# Mutating an antibody Fv against the UPF0235 protein BegalDRAFT_0095

The starting design is an antibody Fv that sits mainly on loops and strands of its target, the gammaproteobacterial UPF0235 protein BegalDRAFT_0095. All structures and binding outcomes here are computed predictions, not measurements.

Target: MTFYRWDGADLILSVHVQPRASQTNIVGVHQDRLKIRTTATPVDGQANAELIKLLAKTFGVAKSHITLLQGDTSREKRFKIQSPRQLPPFIEKNE

Starting design: VH: EVQLLESGGGLVQPGGSLRLSCAASGIDLNSWSAIYWVRQAPGKGLEWIGSILLFDVTITYYADSAKGRFTISRDNSKNTLYLQMNSLRAEDTAVYYCARRRRGTYFALDLWGQGTLVTVSS VL: DIQMTQSPSSLSASVGDRVTITCQASESVSNNYLAWYQQKPGKAPKLLIYRASRLYSGVPSRFSGSGSGTDFTLTISSLQPEDFATYYCQQFSISSGLLWTFGGGTKVEIK

Computed backbone of the complex, before any changes:
Amino acid sequence: MTFYRWDGADLILSVHVQPRASQTNIVGVHQDRLKIRTTATPVDGQANAELIKLLAKTFGVAKSHITLLQGDTSREKRFKIQSPRQLPPFIEKNE
Amino acid sequence: EVQLLESGGGLVQPGGSLRLSCAASGIDLNSWSAIYWVRQAPGKGLEWIGSILLFDVTITYYADSAKGRFTISRDNSKNTLYLQMNSLRAEDTAVYYCARRRRGTYFALDLWGQGTLVTVSS
Amino acid sequence: DIQMTQSPSSLSASVGDRVTITCQASESVSNNYLAWYQQKPGKAPKLLIYRASRLYSGVPSRFSGSGSGTDFTLTISSLQPEDFATYYCQQFSISSGLLWTFGGGTKVEIK
């Protein structure tokens, strides 16, 4: 199982959060999750907002196109990204 | 038009260090891209040794044979990647290629440089 | 980690022959991320086939790929003198931490 799947034009992304970092950024792909480090704790609502901001920039969409599907207070989170306009090198396009 | 060119190979003693370059033309390494280092010992097959993924951040991956000894980096000003090789061993003797993956090739390596020979020998 | 076993290690064939090379993975290759390369002596590999069966741009149509899961095949329908080379398969696995593995190669010699 990979860390992402396509649901039509939408991308479903499985994330592992590494808290208490000096900055918020993508670290890399580790097994079945995209590892993201963040300045906040994983149970803090600010962490989810920072992750949504990072993902919006990374995938070229407005923040409102990103939905947290699972893991509101967990290090293990799942997001839906509506119709991403750009993709990192480790994600293959749906086609 | 689109090319990768390796350089910096040569003869080095065991325990030594060497830096290889991978110069890109027709590919902007400041745009989102991925470059791979693959080596081939004389008379042997191909071995992936490391990757650099370039987007909003830079991410590197290394084969077990390279971890802790080899480092992939880039020079933002020269459209060039480097492979820094330290603590070289005889089994590191190989032709070293840099290669890229174009989107839509499903992680196949569609462009290869010509290679540069590294010989590790006393 | 996924190991790729390629067979035969070498073969001899005549111009016009149909040549078949196989590649077997120790585990299923997710999404059929499997490629075939041609390499001539002193030259870098060239991509022939990607995603198991898709012909790369500019590659002659006598080359084809097939297979899925653990078993993959490269076929040259009518061997030409310029097809004398070594052929490699390569897999990529996202679920195994972005691992790249090549087969051991098949040397094709023309009789």

Numbering is sequential along each chain. Binder residues carry VH or VL; unprefixed residues are the target's.

In CDR-H3, VH R101 forms a salt bridge with E92, VH G104 and VH Y106 hydrogen-bond to E92 through their backbones, and VH F107 rests against F90. CDR-H2 spans F90 and the N25–G28 strand, while CDR-L3 meets the target's N-terminus. Each mutant is compared with the template, the best design so far.

## VH A34L + VL S95W

What happens when two small side chains grow?

Result: The pair is expected to hurt. VH L34, like the alanine, only grazes P89. VL S95 skims M1 and Q31, whereas tryptophan lies against M1, T2 and D32. Elsewhere, E95 gains a salt bridge to VL R51 and loses its backbone hydrogen bond to VH Y106. Added contact is no guarantee of improvement, and neither mutation can be blamed alone.

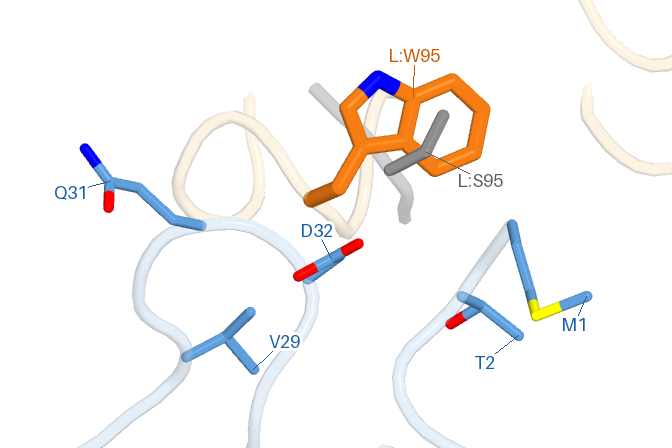
VL S95W near M1, T2 and D32, with the old side chain gray, the new one orange and target residues blue. These views use one predicted model apiece and draw its polar contacts as dashes; a bond that most other predictions lack is treated as absent in the text.

## VH F55Y + VH I59P

How does CDR-H2 take a hydroxyl and a proline?

Result: This is expected to hurt badly. In the template, VH F55 nestles against I26, P89 and F90, and VH I59 covers V27 and G28. The mutant cannot be placed reliably. A buried hydroxyl or a proline-distorted backbone could be responsible.

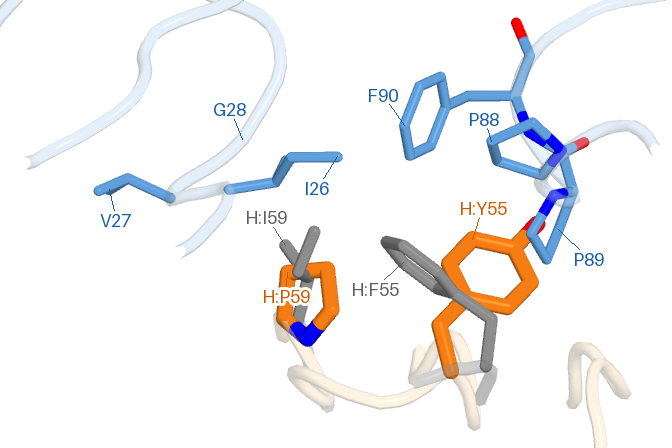
VH F55Y + VH I59P laid onto the template's pose, beside I26–G28 and P88–F90.

## VH T105N

Does exchanging one polar residue for another matter here?

Result: Little change is expected. Threonine and asparagine both merely brush E92, suggesting that neither side chain contributes much.

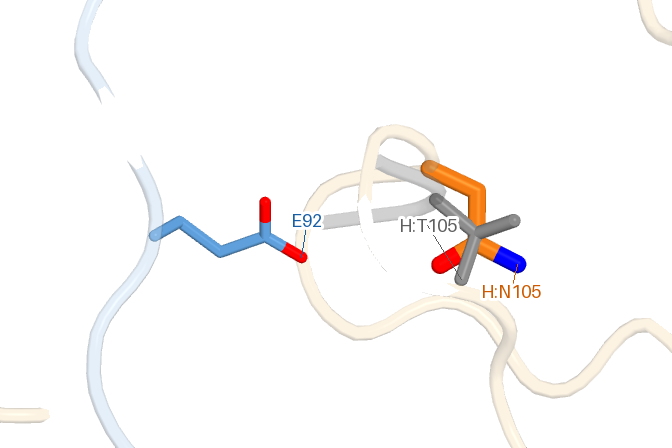
VH T105N beside E92.

## VL S95M

What does a longer, flexible side chain do here?

Result: The mutation is expected to be neutral. Methionine stays as marginal to M1 and Q31 as serine, finding no snug contact despite its reach.

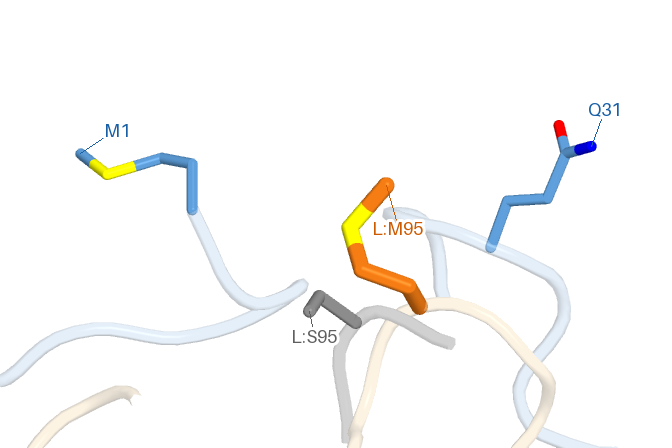
VL S95M near M1 and Q31.

## VH F55G + VH Y106G

What if two aromatic residues become glycine?

Result: Losing both rings is expected to hurt greatly, and no dependable complex emerges. The mutations remove the side chains that meet I26, P89 and F90 (VH F55) and E92 and E95 (VH Y106). This mutant alone cannot separate their effects.

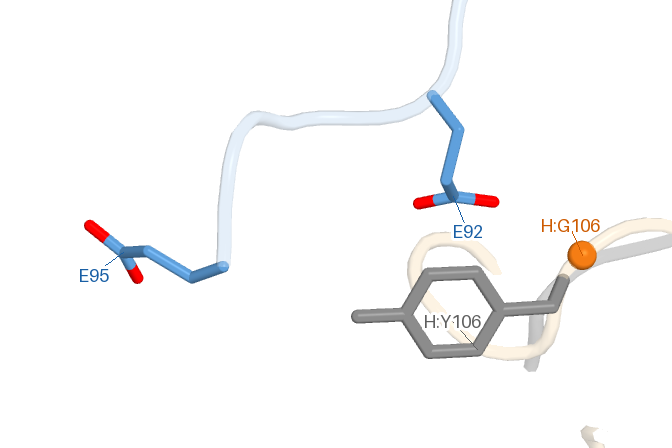
VH Y106G laid onto the template's pose, near E92 and E95.

## VL S95F

How does phenylalanine fare in place of this serine?

Result: It is expected neither to help nor to hurt. The ring settles against M1 and D32, and E95 gains salt bridges to VL R51 and VL R54 while losing its backbone bond to VH Y106. With serine, methionine and phenylalanine comparable, this position seems to contribute little. The starting design remains the template.

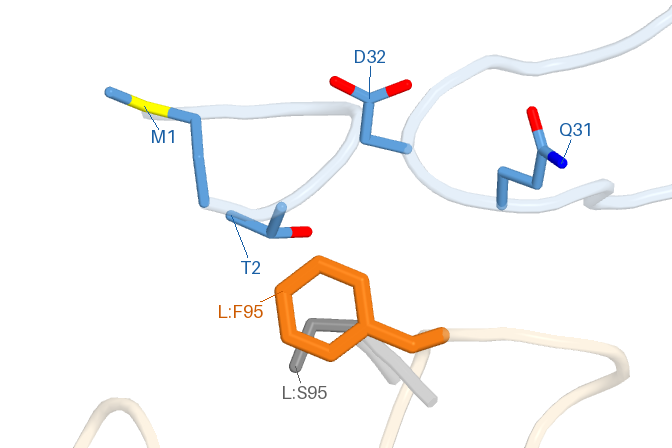
VL S95F near M1, T2, Q31 and D32.

## VH Y106G + VL L98M

What follows from pairing a glycine in CDR-H3 with a methionine in CDR-L3?

Result: Together they are expected to help, and both enter the template. VH G106 gives up the tyrosine's packing against E92 and E95 and its bond to E95, but keeps the backbone hydrogen bond to E92. VL R51 now lies against E95, and VL M98 touches V29 as leucine did. The tyrosine ring appears dispensable, which points to VH F55G as the likely problem in the double-glycine mutant.

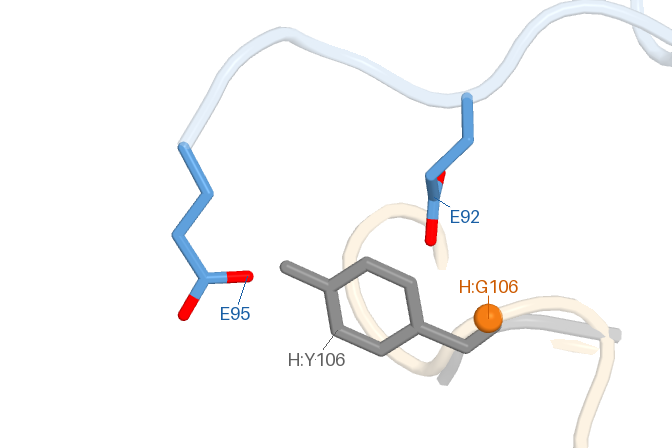
VH Y106G beside E92 and E95.

## VH G104R + VH F107I

How does CDR-H3 respond to an added charge and a branched replacement for a ring?

Result: The combination is expected to hurt severely. VH R104 loses the glycine's backbone bond to E92 and finds no stable partner. VH I107 only grazes P89, where phenylalanine met F90 and E92. The binder shifts, and VH F55 parts from I26 and P89. Either mutation could drive this.

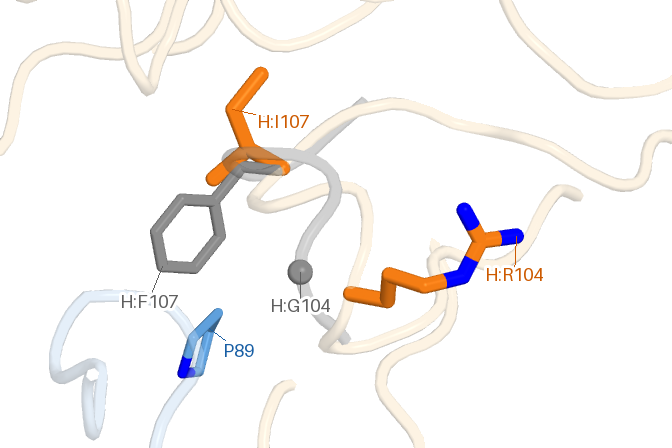
VH G104R + VH F107I near P89, with the old binder laid onto the new pose.

## VL M98L

What does restoring the leucine do?

Result: No real difference is expected. Leucine contacts F90 where methionine contacts V29, both hydrophobic partners. Since this mutant differs from the start only by VH Y106G, that mutation probably accounts for the earlier gain. The template keeps VL M98.

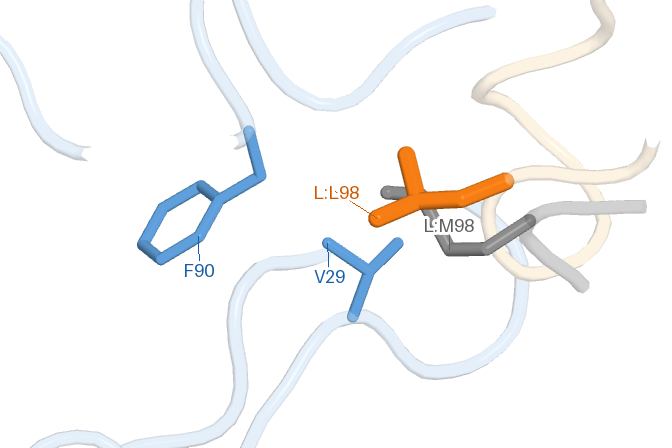
VL M98L with V29 and F90.

## VH F55V + VH G104Y

What if CDR-H2 loses a ring while CDR-H3 gains one?

Result: The exchange is expected to hurt sharply, leaving the binder's placement uncertain. Valine probably cannot span I26 and P88–F90 as VH F55 does, and tyrosine may crowd the spot where VH G104 bonds to E92. Their shares are unresolved.

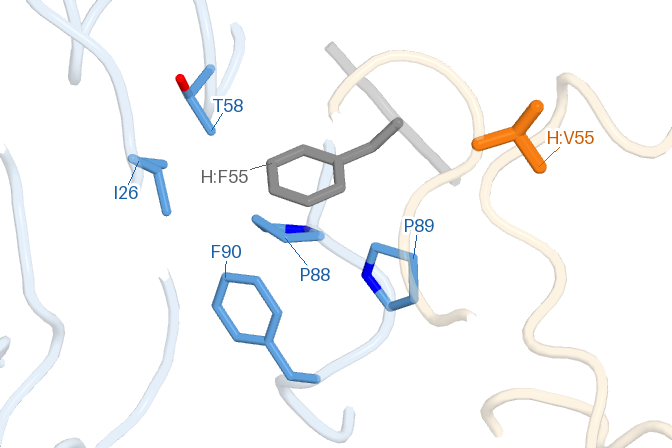
VH F55V laid onto the template's pose, near I26, T58 and P88–F90.

## VL R51K

Does the kind of positive side chain matter?

Result: The swap is expected to be neutral, so arginine stays. Lysine loses the packing against E95 but preserves the salt bridge, suggesting that either positive group serves.

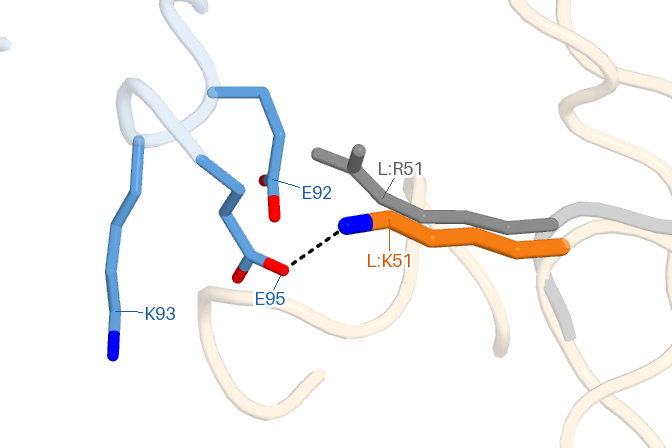
VL R51K near E92, K93 and E95.

## VH R103Y

What happens when tyrosine replaces this CDR-H3 arginine?

Result: Tyrosine is expected to help, and it joins the template. Arginine hydrogen-bonds to the backbones of L87, P88 and I91 and leans on L87. Tyrosine drops the I91 bond, keeps the others, and extends its packing to P88, P89 and K93. Aromatic rings sit well against prolines, which may explain the gain.

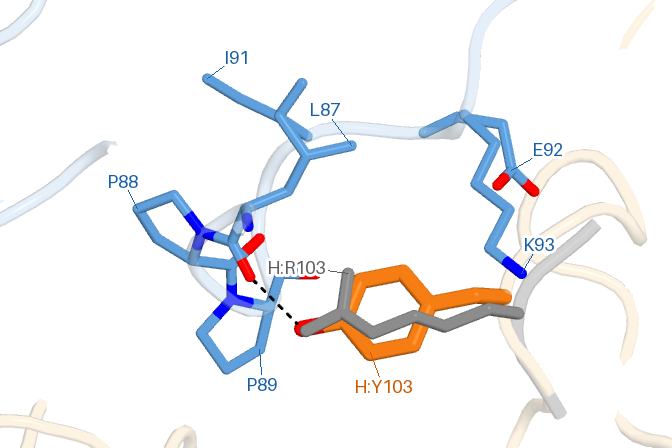
VH R103Y alongside L87, P88, P89, I91 and K93.

## VL Y33H

How does a smaller ring fare in CDR-L1?

Result: Predicted binding is essentially unchanged, and the template keeps tyrosine. Histidine loses the hydrogen bond to Y4 and the contact with E92, with no lasting replacement. The contacts do not explain why this costs so little.

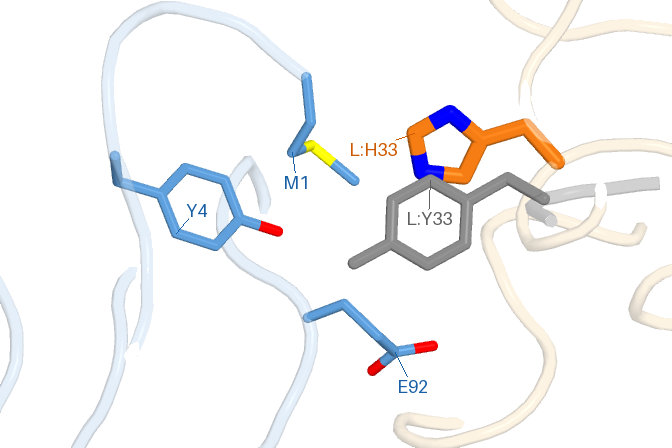
VL Y33H near M1, Y4 and E92.

## VH G104I

What does a branched side chain do at this glycine?

Result: On its own, it is expected to hurt greatly. The backbone bond from this position to E92 disappears, and isoleucine only skims E92 and K93. VH F107 gains a backbone bond to E92 but leaves I91, and VH Y103 no longer rests on P88. The loop probably needs glycine's small size or backbone freedom, consistent with the mutants carrying arginine or tyrosine here.

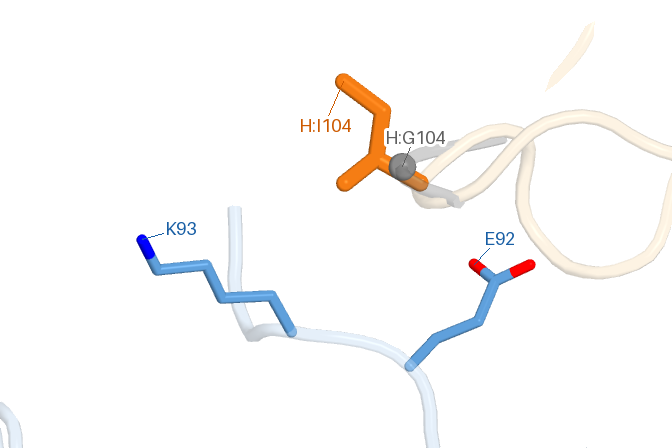
VH G104I beside E92 and K93.

## VH R101L

What if this arginine turns hydrophobic?

Result: Leucine is expected to hurt severely, and the mutant has no trustworthy placement. Arginine pairs with E92 and hydrogen-bonds to the backbones of P89 and I91. A leucine side chain can do neither, so an anchor is probably lost.

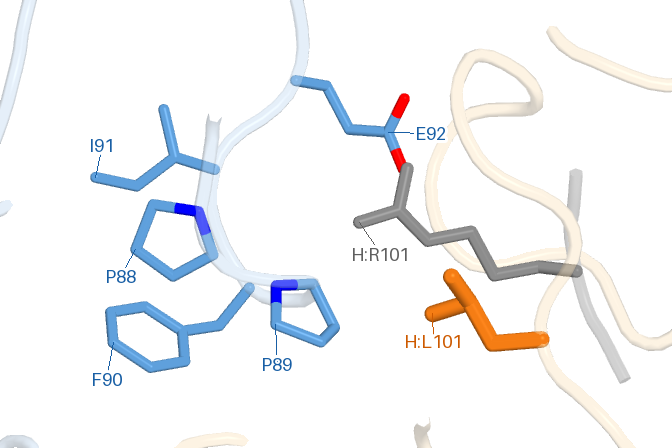
VH R101L beside P88–E92.

## VH L53V + VH Y103G

What comes of shortening two side chains near P89?

Result: Trimming both is expected to hurt a great deal, and the binder sits differently. VH V53 meets L87 and P89 instead of P89 and F90. VH G103 merely brushes E92, losing the tyrosine's hold on L87–P89 and K93. That loss is a plausible cause, though the valine may contribute.

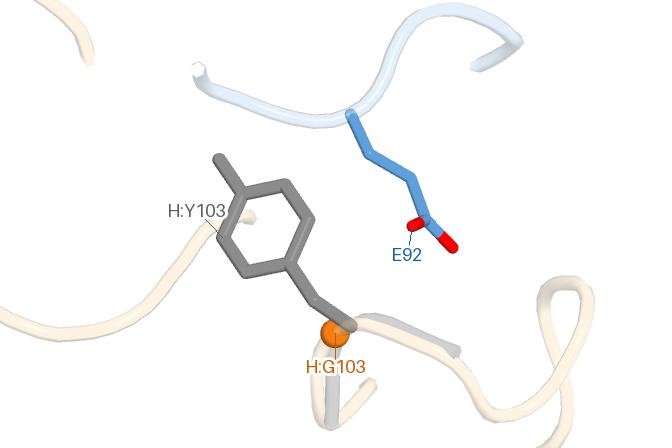
VH Y103G near E92, with the old binder laid onto the new pose.

## VH R103Y + VH Y106G + VL L98M

The best design carries these three mutations. Together they are expected to help greatly relative to the start, with moderate confidence in the modelled interface.

Final design: VH: EVQLLESGGGLVQPGGSLRLSCAASGIDLNSWSAIYWVRQAPGKGLEWIGSILLFDVTITYYADSAKGRFTISRDNSKNTLYLQMNSLRAEDTAVYYCARRRYGTGFALDLWGQGTLVTVSS VL: DIQMTQSPSSLSASVGDRVTITCQASESVSNNYLAWYQQKPGKAPKLLIYRASRLYSGVPSRFSGSGSGTDFTLTISSLQPEDFATYYCQQFSISSGMLWTFGGGTKVEIK

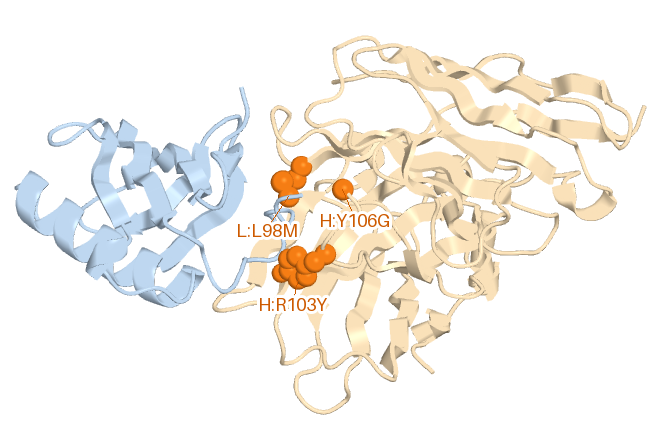
The final complex, with the target pale blue, the binder pale orange and the side chains that differ from the start as orange spheres.

## What this target wants

The predictions favor a binder that grips the L87–K93 loop through both its backbone and its hydrophobic side chains. Around E92, they favor arginine at VH 101 for its salt bridge and hydrogen bonds, and glycines at VH 104 and VH 106, which bond through their backbones. Along P88–F90, they favor tyrosine at VH 103 and probably phenylalanine at VH 55 and VH 107, although those phenylalanines are changed only in double mutants. VH W32 and VH Y61 add contacts whose importance is untested.

Similar side chains appear interchangeable at VH 105, VL 33, VL 51 and VL 98, and extra bulk at VL 95 brings no predicted gain. The predictions argue against adding a bulky side chain at VH 104, making VH 101 hydrophobic, or stripping away the rings that cover P88–F90.